# Mutating a minibinder against a pyridoxamine 5'-phosphate oxidase domain protein

Our target was a pyridoxamine 5'-phosphate oxidase N-terminal domain-containing protein from Alphaproteobacteria.

Target sequence: MPSVFGYDVGEVVETPADLRRLYNAPSRFVGNKVIDHIDELAARFIAQTALVFLSTQRPDGQIDVSPRGDPPGFLKVLGPSLLALPDRLGNNRVDAFENIVRNPQVGLICVIPGHRDTLRISGEARLVRDDGLADMLSVSGKAPQTVLLIKVNRLLSHCPKAFVRGGVWSEDKWPDTSEVPTLAEMMRVHGSLSDSIADLEALVSNDGKERLY

Starting binder: GLSRRERLLRRLERFIERLAKYFEERGNNFMAWVFRLNFKIFIENGPSSSSVENYMKLAKRLARAYQ

Co-folded model of the target and the binder:
Amino acid sequence: MPSVFGYDVGEVVETPADLRRLYNAPSRFVGNKVIDHIDELAARFIAQTALVFLSTQRPDGQIDVSPRGDPPGFLKVLGPSLLALPDRLGNNRVDAFENIVRNPQVGLICVIPGHRDTLRISGEARLVRDDGLADMLSVSGKAPQTVLLIKVNRLLSHCPKAFVRGGVWSEDKWPDTSEVPTLAEMMRVHGSLSDSIADLEALVSNDGKERLY
Amino acid sequence: GLSRRERLLRRLERFIERLAKYFEERGNNFMAWVFRLNFKIFIENGPSSSSVENYMKLAKRLARAYQ
């Protein structure tokens, strides 16, 4: 039995030929759904997008993924190959920007709350400063310091059954979260902090209320 | 009378519409749509006078890129 990450398994699927033996021939229509630009249909989807998962690559080759969220239409279409994504006050933005400065390749998943389908984009990003873009992307009078300009290379609409199976938009399927560790608990344990949970909870609460923009 | 902000917004609106028509007349309906949509979202956010001036400069640069 081959070993994978320390586990003995029955078989490793190693080649595209191995993969094709396990699955029916892929539909040519999947490849034909991929376009290399933003058309009117994609632009209409992007105009309603309120959540984006941004993928970047670290210097060691590992992939980072982080969320970006704003009122619908925050991801701006500037042309048939060009998007603008605002920087917002908050969490781990510096790591993503460090990745992008070194490697401009990015992936996006665009999500419309309550909508089953997603839009997936592959492209190249550059971090810029520009007063006009910053003002265009302002929320509540707060302009971003920087903007990600994203050149679109590949764009694909996709209906991932994951939202259906996970019950993401169905409140009656949401789990009881009472046993889910809080961010404060995870910060304390993972960061080896001596702060009390109550103090960490107060910090997290204030950040979410006072520093969205 | 109109405030300075209101006069700037009217000027910007006329400029955006001229750009949109420029692209429509040349068969570039996509860019016409882009200019109109971005302007609509921009004014809904209640921009200041300085933001309106900066937006005008951005629109000129963006239009030049697709002419």
């Amino acid at each position: 039995m081959p070993s994978v990450f320390g586990y003995d398994v029955g078989e490793v699927v190693e080649t595209p030929a191995d993969l094709r033996r396990l699955y029916n021939a892929p539909s040519r229509f999947v490849g034909n759904k991929v376009i290399d630009h933003i058309d009117e249909l994609a632009a209409r989807f992007i105009a309603q997008t309120a959540l984006v998962f941004l993928s970047t690559q670290r210097p060691d080759g590992q992939i980072d993924v982080s969320p970006r969220g704003d009122p619908p239409g925050f991801l701006k279409v500037l042309g048939p190959s060009l998007l603008a994504l605002p920087d917002r006050l908050g969490n781990n933005r510096v790591d993503a920007f460090e990745n992008i400065v070194r490697n401009p390749q990015v992936g996006l998943i665009c999500v419309i709350p309550g909508h089953r389908d997603t839009l997936r984009i592959s492209g190249e990003a550059r971090l810029v400063r520009d007063d006009g873009l910053a003002d265009m992307l302002s929320v509540s009078g707060k302009a971003p310091q920087t903007v990600l300009l994203i050149k679109v290379n590949r764009l694909l609409s996709h209906c991932p059954k994951a939202f259906v199976r996970g019950g993401v938009w169905s409140e009656d399927k949401w789990p009881d979260t009472s046993e889910v560790p809080t961010l404060a608990e995870m910060m304390r344990v993972h960061g080896s902090l001596s702060d009390s949970i109550a103090d960490l909870e107060a910090l997290v609460s204030n950040d979410g209320k006072e520093r969205l923009y | 009378g109109l405030s300075r902000r209101e006069r700037l917004l009217r000027r910007l609106e006329r400029f955006i519409e001229r750009l949109a028509k420029y692209f429509e007349e040349r068969g570039n309906n996509f860019m016409a749509w882009v200019f109109r949509l971005n302007f609509k979202i921009f004014i809904e956010n209640g921009p200041s006078s300085s933001s309106v001036e900066n937006y005008m400069k951005l629109a000129k640069r963006l239009a030049r890129a697709y002419q």

Every structure and binding effect you will meet here was computed, so take each as a reasonable guess, not a measurement.

## 1. Positions 11 and 66

We began with glutamate in place of the binder's Arg11, on helix 1 with no lasting target contact, and phenylalanine in place of Tyr66, which lay on helix 3 against the target's Gly79 and Pro80. The predicted interaction became weaker, so the starting design remained the incumbent, our best so far. Glu11 made no stable contact, while Phe66 kept the old packing and added target Leu78, leaving the decline unexplained.

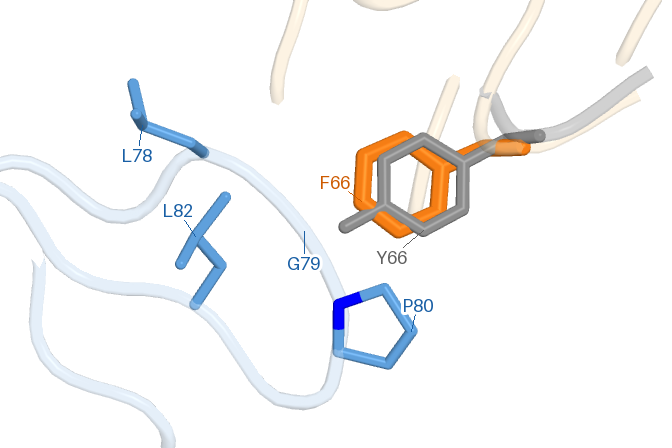
Phenylalanine (orange) in place of Tyr66 (gray), with target Leu78, Gly79 and Pro80 (blue). These views use one predicted model apiece and draw its polar contacts as dashes; the discussion ignores those that don't recur across predictions.

## 2. Positions 30 and 54

Next came asparagine in place of Phe30, whose ring reached from helix 2 across target Ile38, Asp39, Glu40, Ala43, Val77, Gly79 and Pro80. Alongside it went valine in place of Asn54, on helix 3, which touched target Asp131 and hydrogen-bonded to Asp135. Predicted affinity fell sharply, and no reliable complex emerged. Losing the broad ring, the hydrogen bond or both could have been responsible.

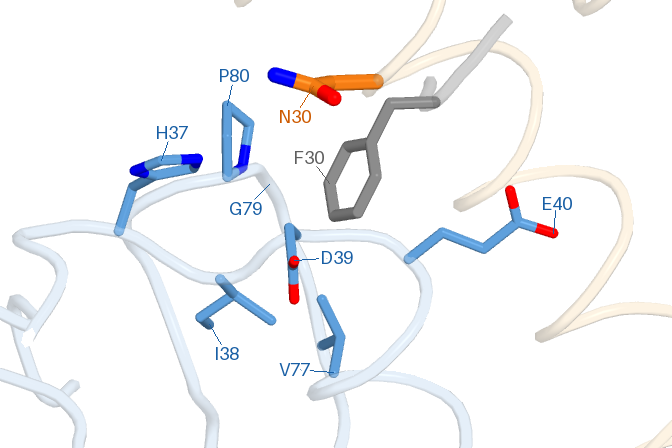
Asparagine in place of Phe30, with target Ile38, Asp39, Glu40 and Pro80.

## 3. Positions 30, 55 and 66

This mutant had tyrosine in place of Phe30 on that same patch, and phenylalanine in place of both Tyr55, which rested on target Met136, and Tyr66, beside target Gly79 and Pro80. It performed far worse than the incumbent in the prediction, and its placement was uncertain. Only hydroxyl groups had changed, so keeping the rings was apparently not enough.

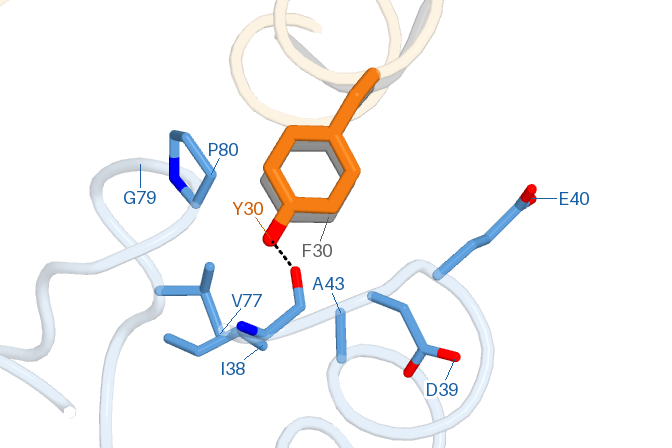
Tyrosine in place of Phe30, with target Ile38, Glu40, Ala43 and Pro80.

## 4. Positions 55 and 66

Here we had isoleucine in place of Tyr55 and valine in place of Tyr66, the rings covering target Met136 and Gly79–Pro80 respectively. The modelled interaction weakened, with no dependable binding arrangement. Shorter, branched side chains may have covered these surfaces poorly, or suited the helix less well.

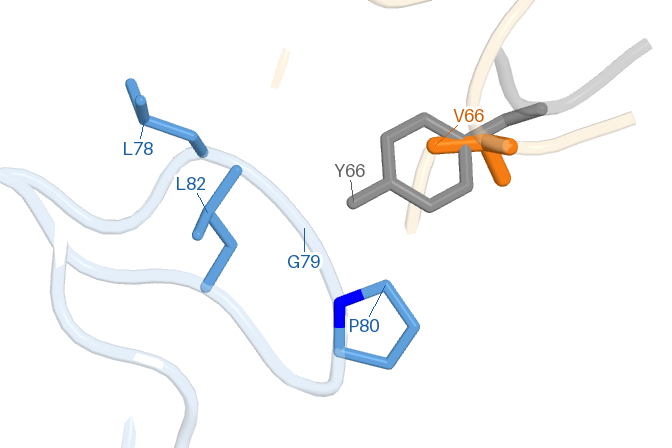
Valine in place of Tyr66, with target Leu78, Gly79 and Pro80.

## 5. Positions 34, 38 and 62

Now look at the target's strand. We tried isoleucine in place of Val34, which touched its Val77 and Leu78; phenylalanine in place of Asn38, which hydrogen-bonded to its Val77 backbone; and valine in place of Leu62, which also touched Leu78. Predicted affinity dropped steeply, and the binder could not be placed reliably. Phenylalanine cannot make asparagine's hydrogen bond, a plausible cause, although the neighbouring packing residues changed too.

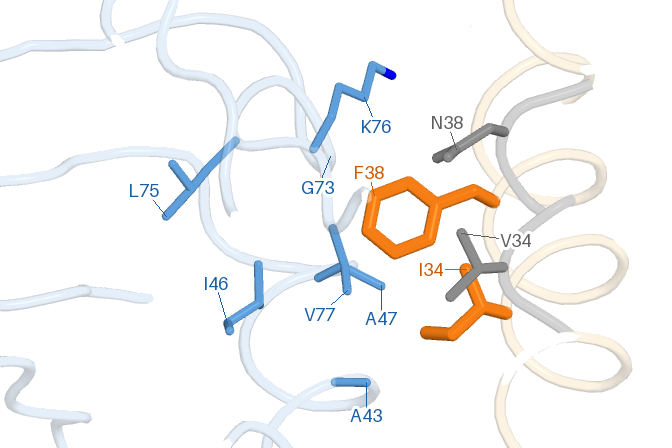
Phenylalanine in place of Asn38 and isoleucine in place of Val34, with target Ala43, Lys76 and Val77.

## 6. Positions 61 and 62

On helix 3 came histidine in place of Arg61, salt-bridged to target Asp130, and phenylalanine in place of Leu62, against target Leu78. This mutant was predicted to do much worse than the incumbent, and its position was unresolved. Histidine, shorter and mostly neutral, probably could not keep the salt bridge, and the larger ring may have crowded Leu78.

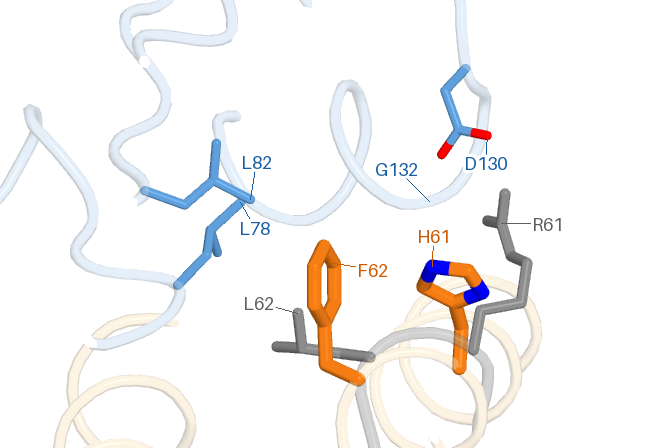
Phenylalanine in place of Leu62 and histidine in place of Arg61, with target Leu78 and Asp130.

## 7. Positions 45 and 66

Then we had glutamate in place of Asn45, which grazed target Ser138 from helix 2, and asparagine in place of Tyr66, against target Gly79 and Pro80. The predicted interaction grew stronger, and this mutant became the incumbent.

Glu45 hydrogen-bonded to the target's Ser140 backbone and Asn66 to its Leu78 backbone, while binder Val34 lost touch with Leu78. Exposed backbone offers polar partners even at a greasy residue like leucine. The new bonds probably outweighed the lost packing, though we could not divide the credit.

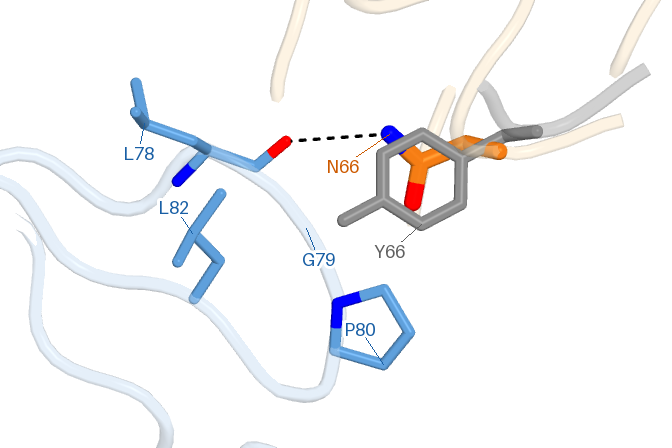
Asparagine in place of Tyr66, with target Leu78, Gly79 and Pro80.

## 8. Positions 30 and 45

Next was lysine in place of Phe30, on the patch around target Ile38 and Pro80, with serine in place of Glu45, bonded to target Ser140. Predicted affinity went down heavily, and no trustworthy complex formed. You might have expected lysine to suit the target's Asp39 and Glu40, but it lacks a flat packing face, and serine was perhaps too short to reach Ser140.

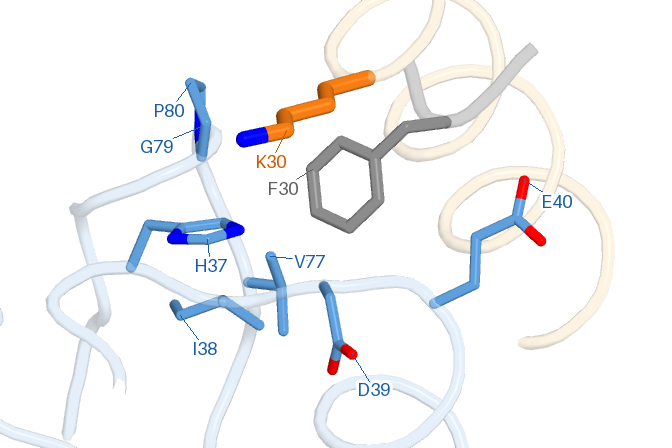
Lysine in place of Phe30, with target Ile38, Asp39, Glu40 and Pro80.

## 9. Positions 19 and 41

This mutant carried isoleucine in place of Leu19, on helix 1 without persistent target contact, and tyrosine in place of Ile41, which brushed target Lys76 from helix 2. It outperformed the incumbent in the prediction, and both mutations were carried forward. Ile19 remained off the interface, whereas Tyr41 hydrogen-bonded to the target's Ala47 backbone and lay against Gly73. That extra reach was the likelier explanation, though it was never tested alone.

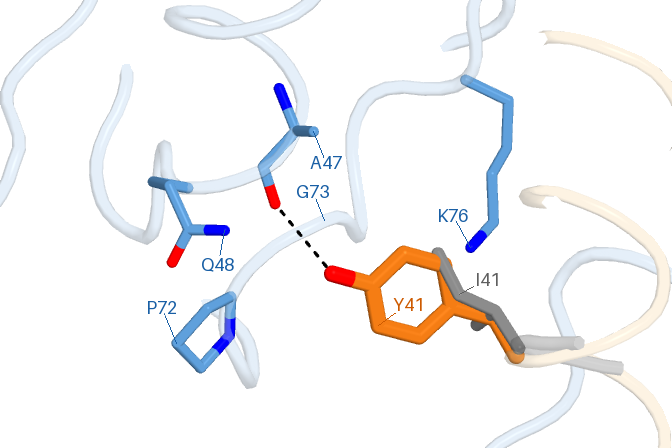
Tyrosine in place of Ile41, with target Ala47, Gly73 and Lys76.

## 10. Positions 30 and 42

Here came tyrosine in place of Phe30, on the target's Ile38 and Pro80 patch, and tryptophan in place of Phe42, which pressed from helix 2 on target Asp135 and Met136. The computed interaction became much weaker. Tyr30 gained a hydrogen bond to the target's Ile38 backbone but left Gly79. Trp42 kept only Met136, and binder Ser51 lost its bond to target Asp135. The larger rings may have unsettled the fit, despite the new bond.

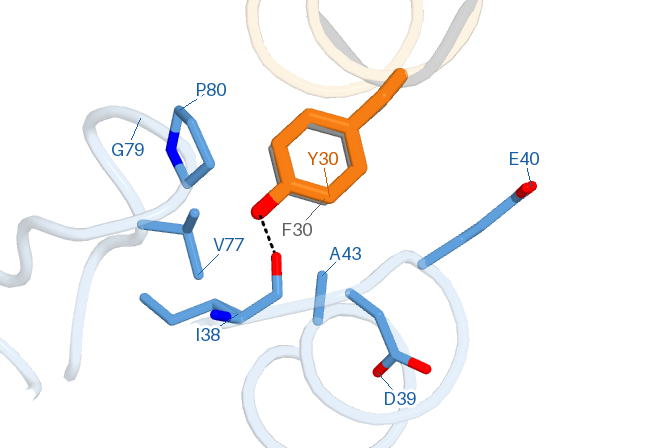
Tyrosine in place of Phe30, with target Ile38, Glu40, Gly79 and Pro80.

## 11. Positions 45 and 62

We then tried aspartate in place of Glu45, which touched target Ser138 and Val139 and bonded to Ser140, and tyrosine in place of Leu62, against target Leu78. Predicted affinity went down. Asp45 kept the bond and Val139 but lost Ser138, and Tyr62 still met Leu78. Shorter reach or extra bulk might have mattered, but such similar contacts settled little.

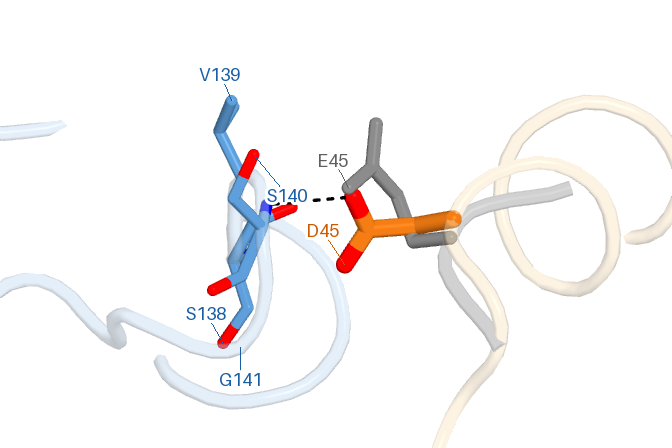
Aspartate in place of Glu45, with target Ser138, Val139 and Ser140.

## 12. Positions 37, 41 and 57

This mutant had histidine in place of Leu37, which skimmed target Ala47; methionine in place of Tyr41, bonded to target Ala47 and touching Gly73; and glycine in place of Lys57, which had no regular target contact. It was predicted to perform better than the incumbent and took over, with all three mutations.

His37 still only skimmed Ala47, Met41 just brushed target Pro72 and Lys76, and Gly57 made no stable contact. Binder Val34 regained target Leu78, while binder Phe30 and Trp33 lost target Ala43 and Arg44 respectively. These shifts did not clearly explain the gain, but Tyr41's hydrogen bond was evidently dispensable.

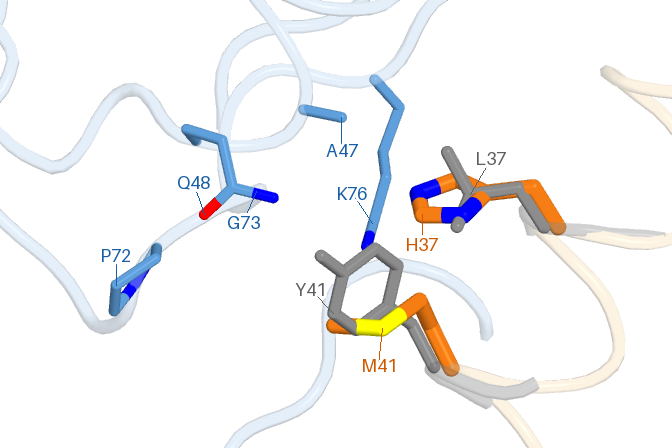
Methionine in place of Tyr41 and histidine in place of Leu37, with target Ala47, Pro72 and Lys76.

## 13. Positions 38 and 45

Next came tryptophan in place of Asn38, which bonded to the target's Val77 backbone and touched Met136, and glycine in place of Glu45, bonded to target Ser140. The predicted interaction was far weaker, with no credible docking. Glycine removed a bonding side chain and, as in mutant 5, a large ring may have fitted poorly at position 38.

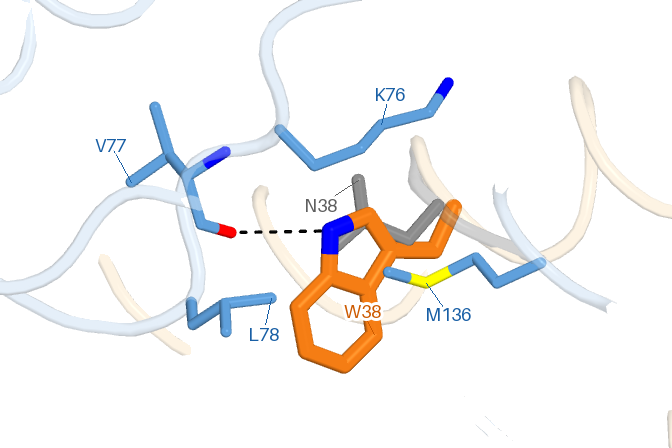
Tryptophan in place of Asn38, with target Val77, Leu78 and Met136.

## 14. Positions 41, 51 and 55

Here we had alanine in place of Met41, lightly touching target Pro72 and Lys76; aspartate in place of Ser51, hydrogen-bonded from helix 3 to target Asp135; and isoleucine in place of Tyr55, on target Met136. Predicted affinity plunged.

Ala41 lost contact, Ile55 touched target Asp135 and Met136, and Asp51 set its negative charge beside Asp135. Binder Phe39 displaced Phe42 on Met136, and Glu45 and Asn66 lost their bonds to the target backbone. Charge repulsion plausibly helped shift the binder.

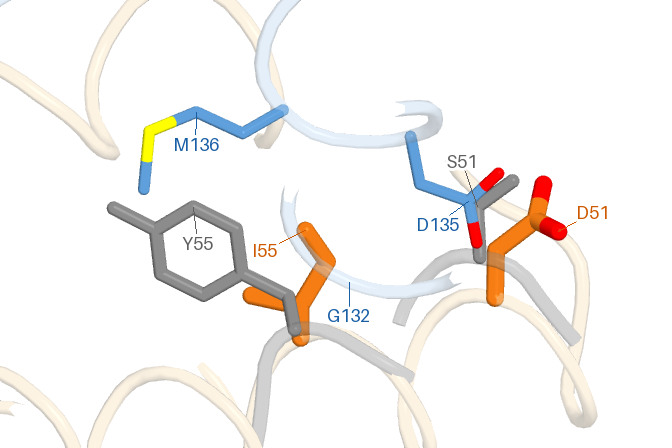
Isoleucine in place of Tyr55 and aspartate in place of Ser51, with target Asp135 and Met136.

## 15. Positions 29 and 31

On helix 2 came histidine in place of Asn29, which grazed target Glu40, and phenylalanine in place of Met31, against target Gly79. The mutant fared far worse than the incumbent in the prediction. His29 held no contact, Phe31 spread over target Gly79 and Pro80, and binder Asn66 lost its bond to target Leu78. The rigid ring may have crowded that nearby bond.

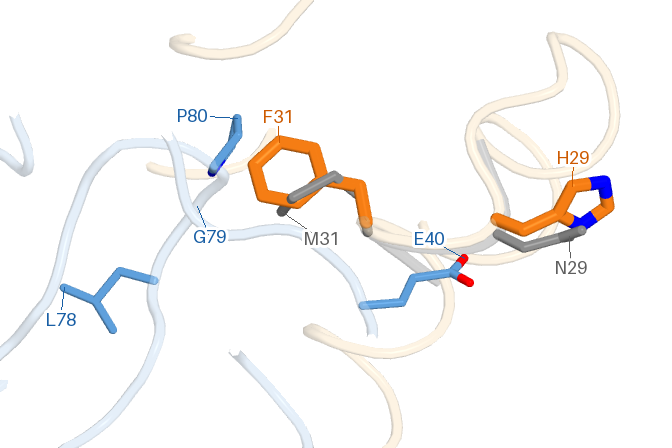
Phenylalanine in place of Met31 and histidine in place of Asn29, with target Glu40, Gly79 and Pro80.

## 16. Positions 29 and 51

Then we tried serine in place of Asn29, at the edge of target Glu40, and alanine in place of Ser51, bonded to target Asp135. The predicted interaction was neither stronger nor weaker, so the incumbent stayed. Ser29 made no lasting contact, and Ala51 touched Asp135 without bonding. That bond seemed expendable, suggesting that mutant 14 suffered more from the added charge or its other mutations.

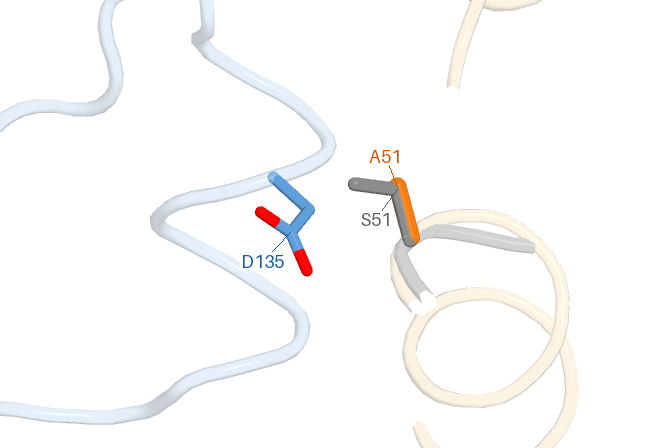
Alanine in place of Ser51, with target Asp135.

## 17. Positions 30, 45 and 66

This mutant had methionine in place of Phe30, on target Ile38, Asp39, Glu40, Gly79 and Pro80; aspartate in place of Glu45, bonded to target Ser140; and leucine in place of Asn66, bonded to target Leu78. Predicted affinity fell a long way.

Met30 reached only target Glu40, Ala43 and Pro80, and Leu66 traded its bond for packing on Gly79 and Pro80. Asp45 touched target Val139 and bonded to the Ser140 and Gly141 backbone, but binder Val34 and Phe42 lost target Leu78 and Met136 respectively. The losses probably outweighed the extra bond.

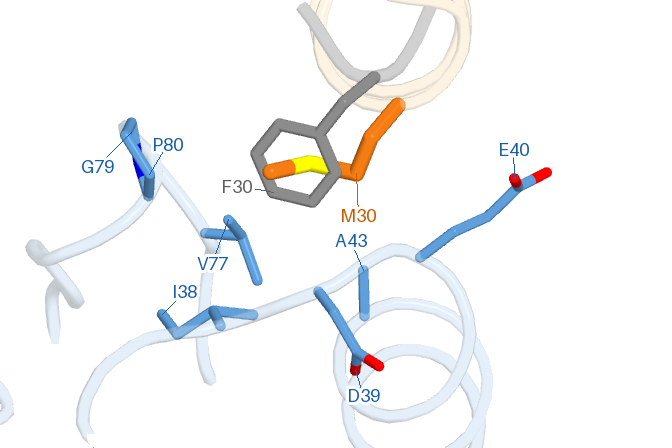
Methionine in place of Phe30, with target Ile38, Glu40, Ala43 and Pro80.

## What this target wants

The best design was mutant 12, with a confidently modelled interface and far stronger predicted binding than the start. It carried Ile19, His37, Met41, Glu45, Gly57 and Asn66.

Its sequence: GLSRRERLLRRLERFIERIAKYFEERGNNFMAWVFRHNFKMFIEEGPSSSSVENYMGLAKRLARANQ

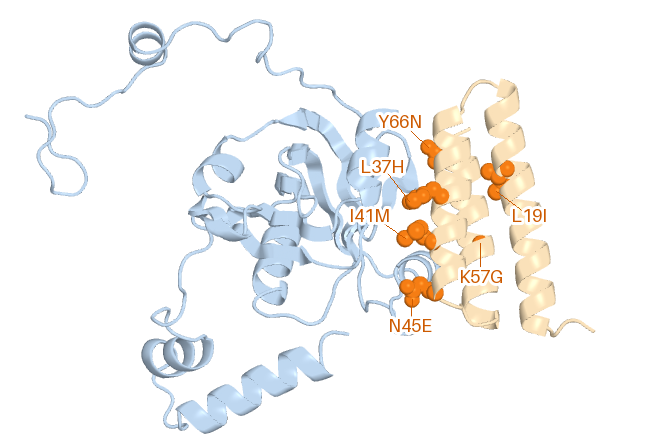
The final complex, target pale blue and binder pale orange, with side chains that differ from the start as orange spheres.

So what did the predictions favor? Mutations always came in groups, so each preference is an inference. For packing, they favored Phe30 across the target's Ile38–Glu40 and Pro80 patch, with flexible Met31 on Gly79. Aliphatic Val34 and Leu62 suited target Leu78, and aromatic Phe42 and Tyr55 suited Met136. Binder Trp33 and Leu58 also packed, on target Ala43 and Gly132, Leu133 and Met136 respectively, but were never varied.

Around that packing, they favored polar side chains that reach the target's backbone: Asn38 to Val77, Glu45 to Ser140 and Asn66 to Leu78. The target's Asp130 suited positively charged Arg61, and its Asp135 suited hydrogen-bonding Asn54. Position 51 accepted serine or alanine, and position 41 needed no hydrogen bond.

The predictions disfavored replacing Phe30, putting larger rings at binder positions 31, 38, 42 or 62, shortening Glu45, and placing a negative charge beside the target's Asp135.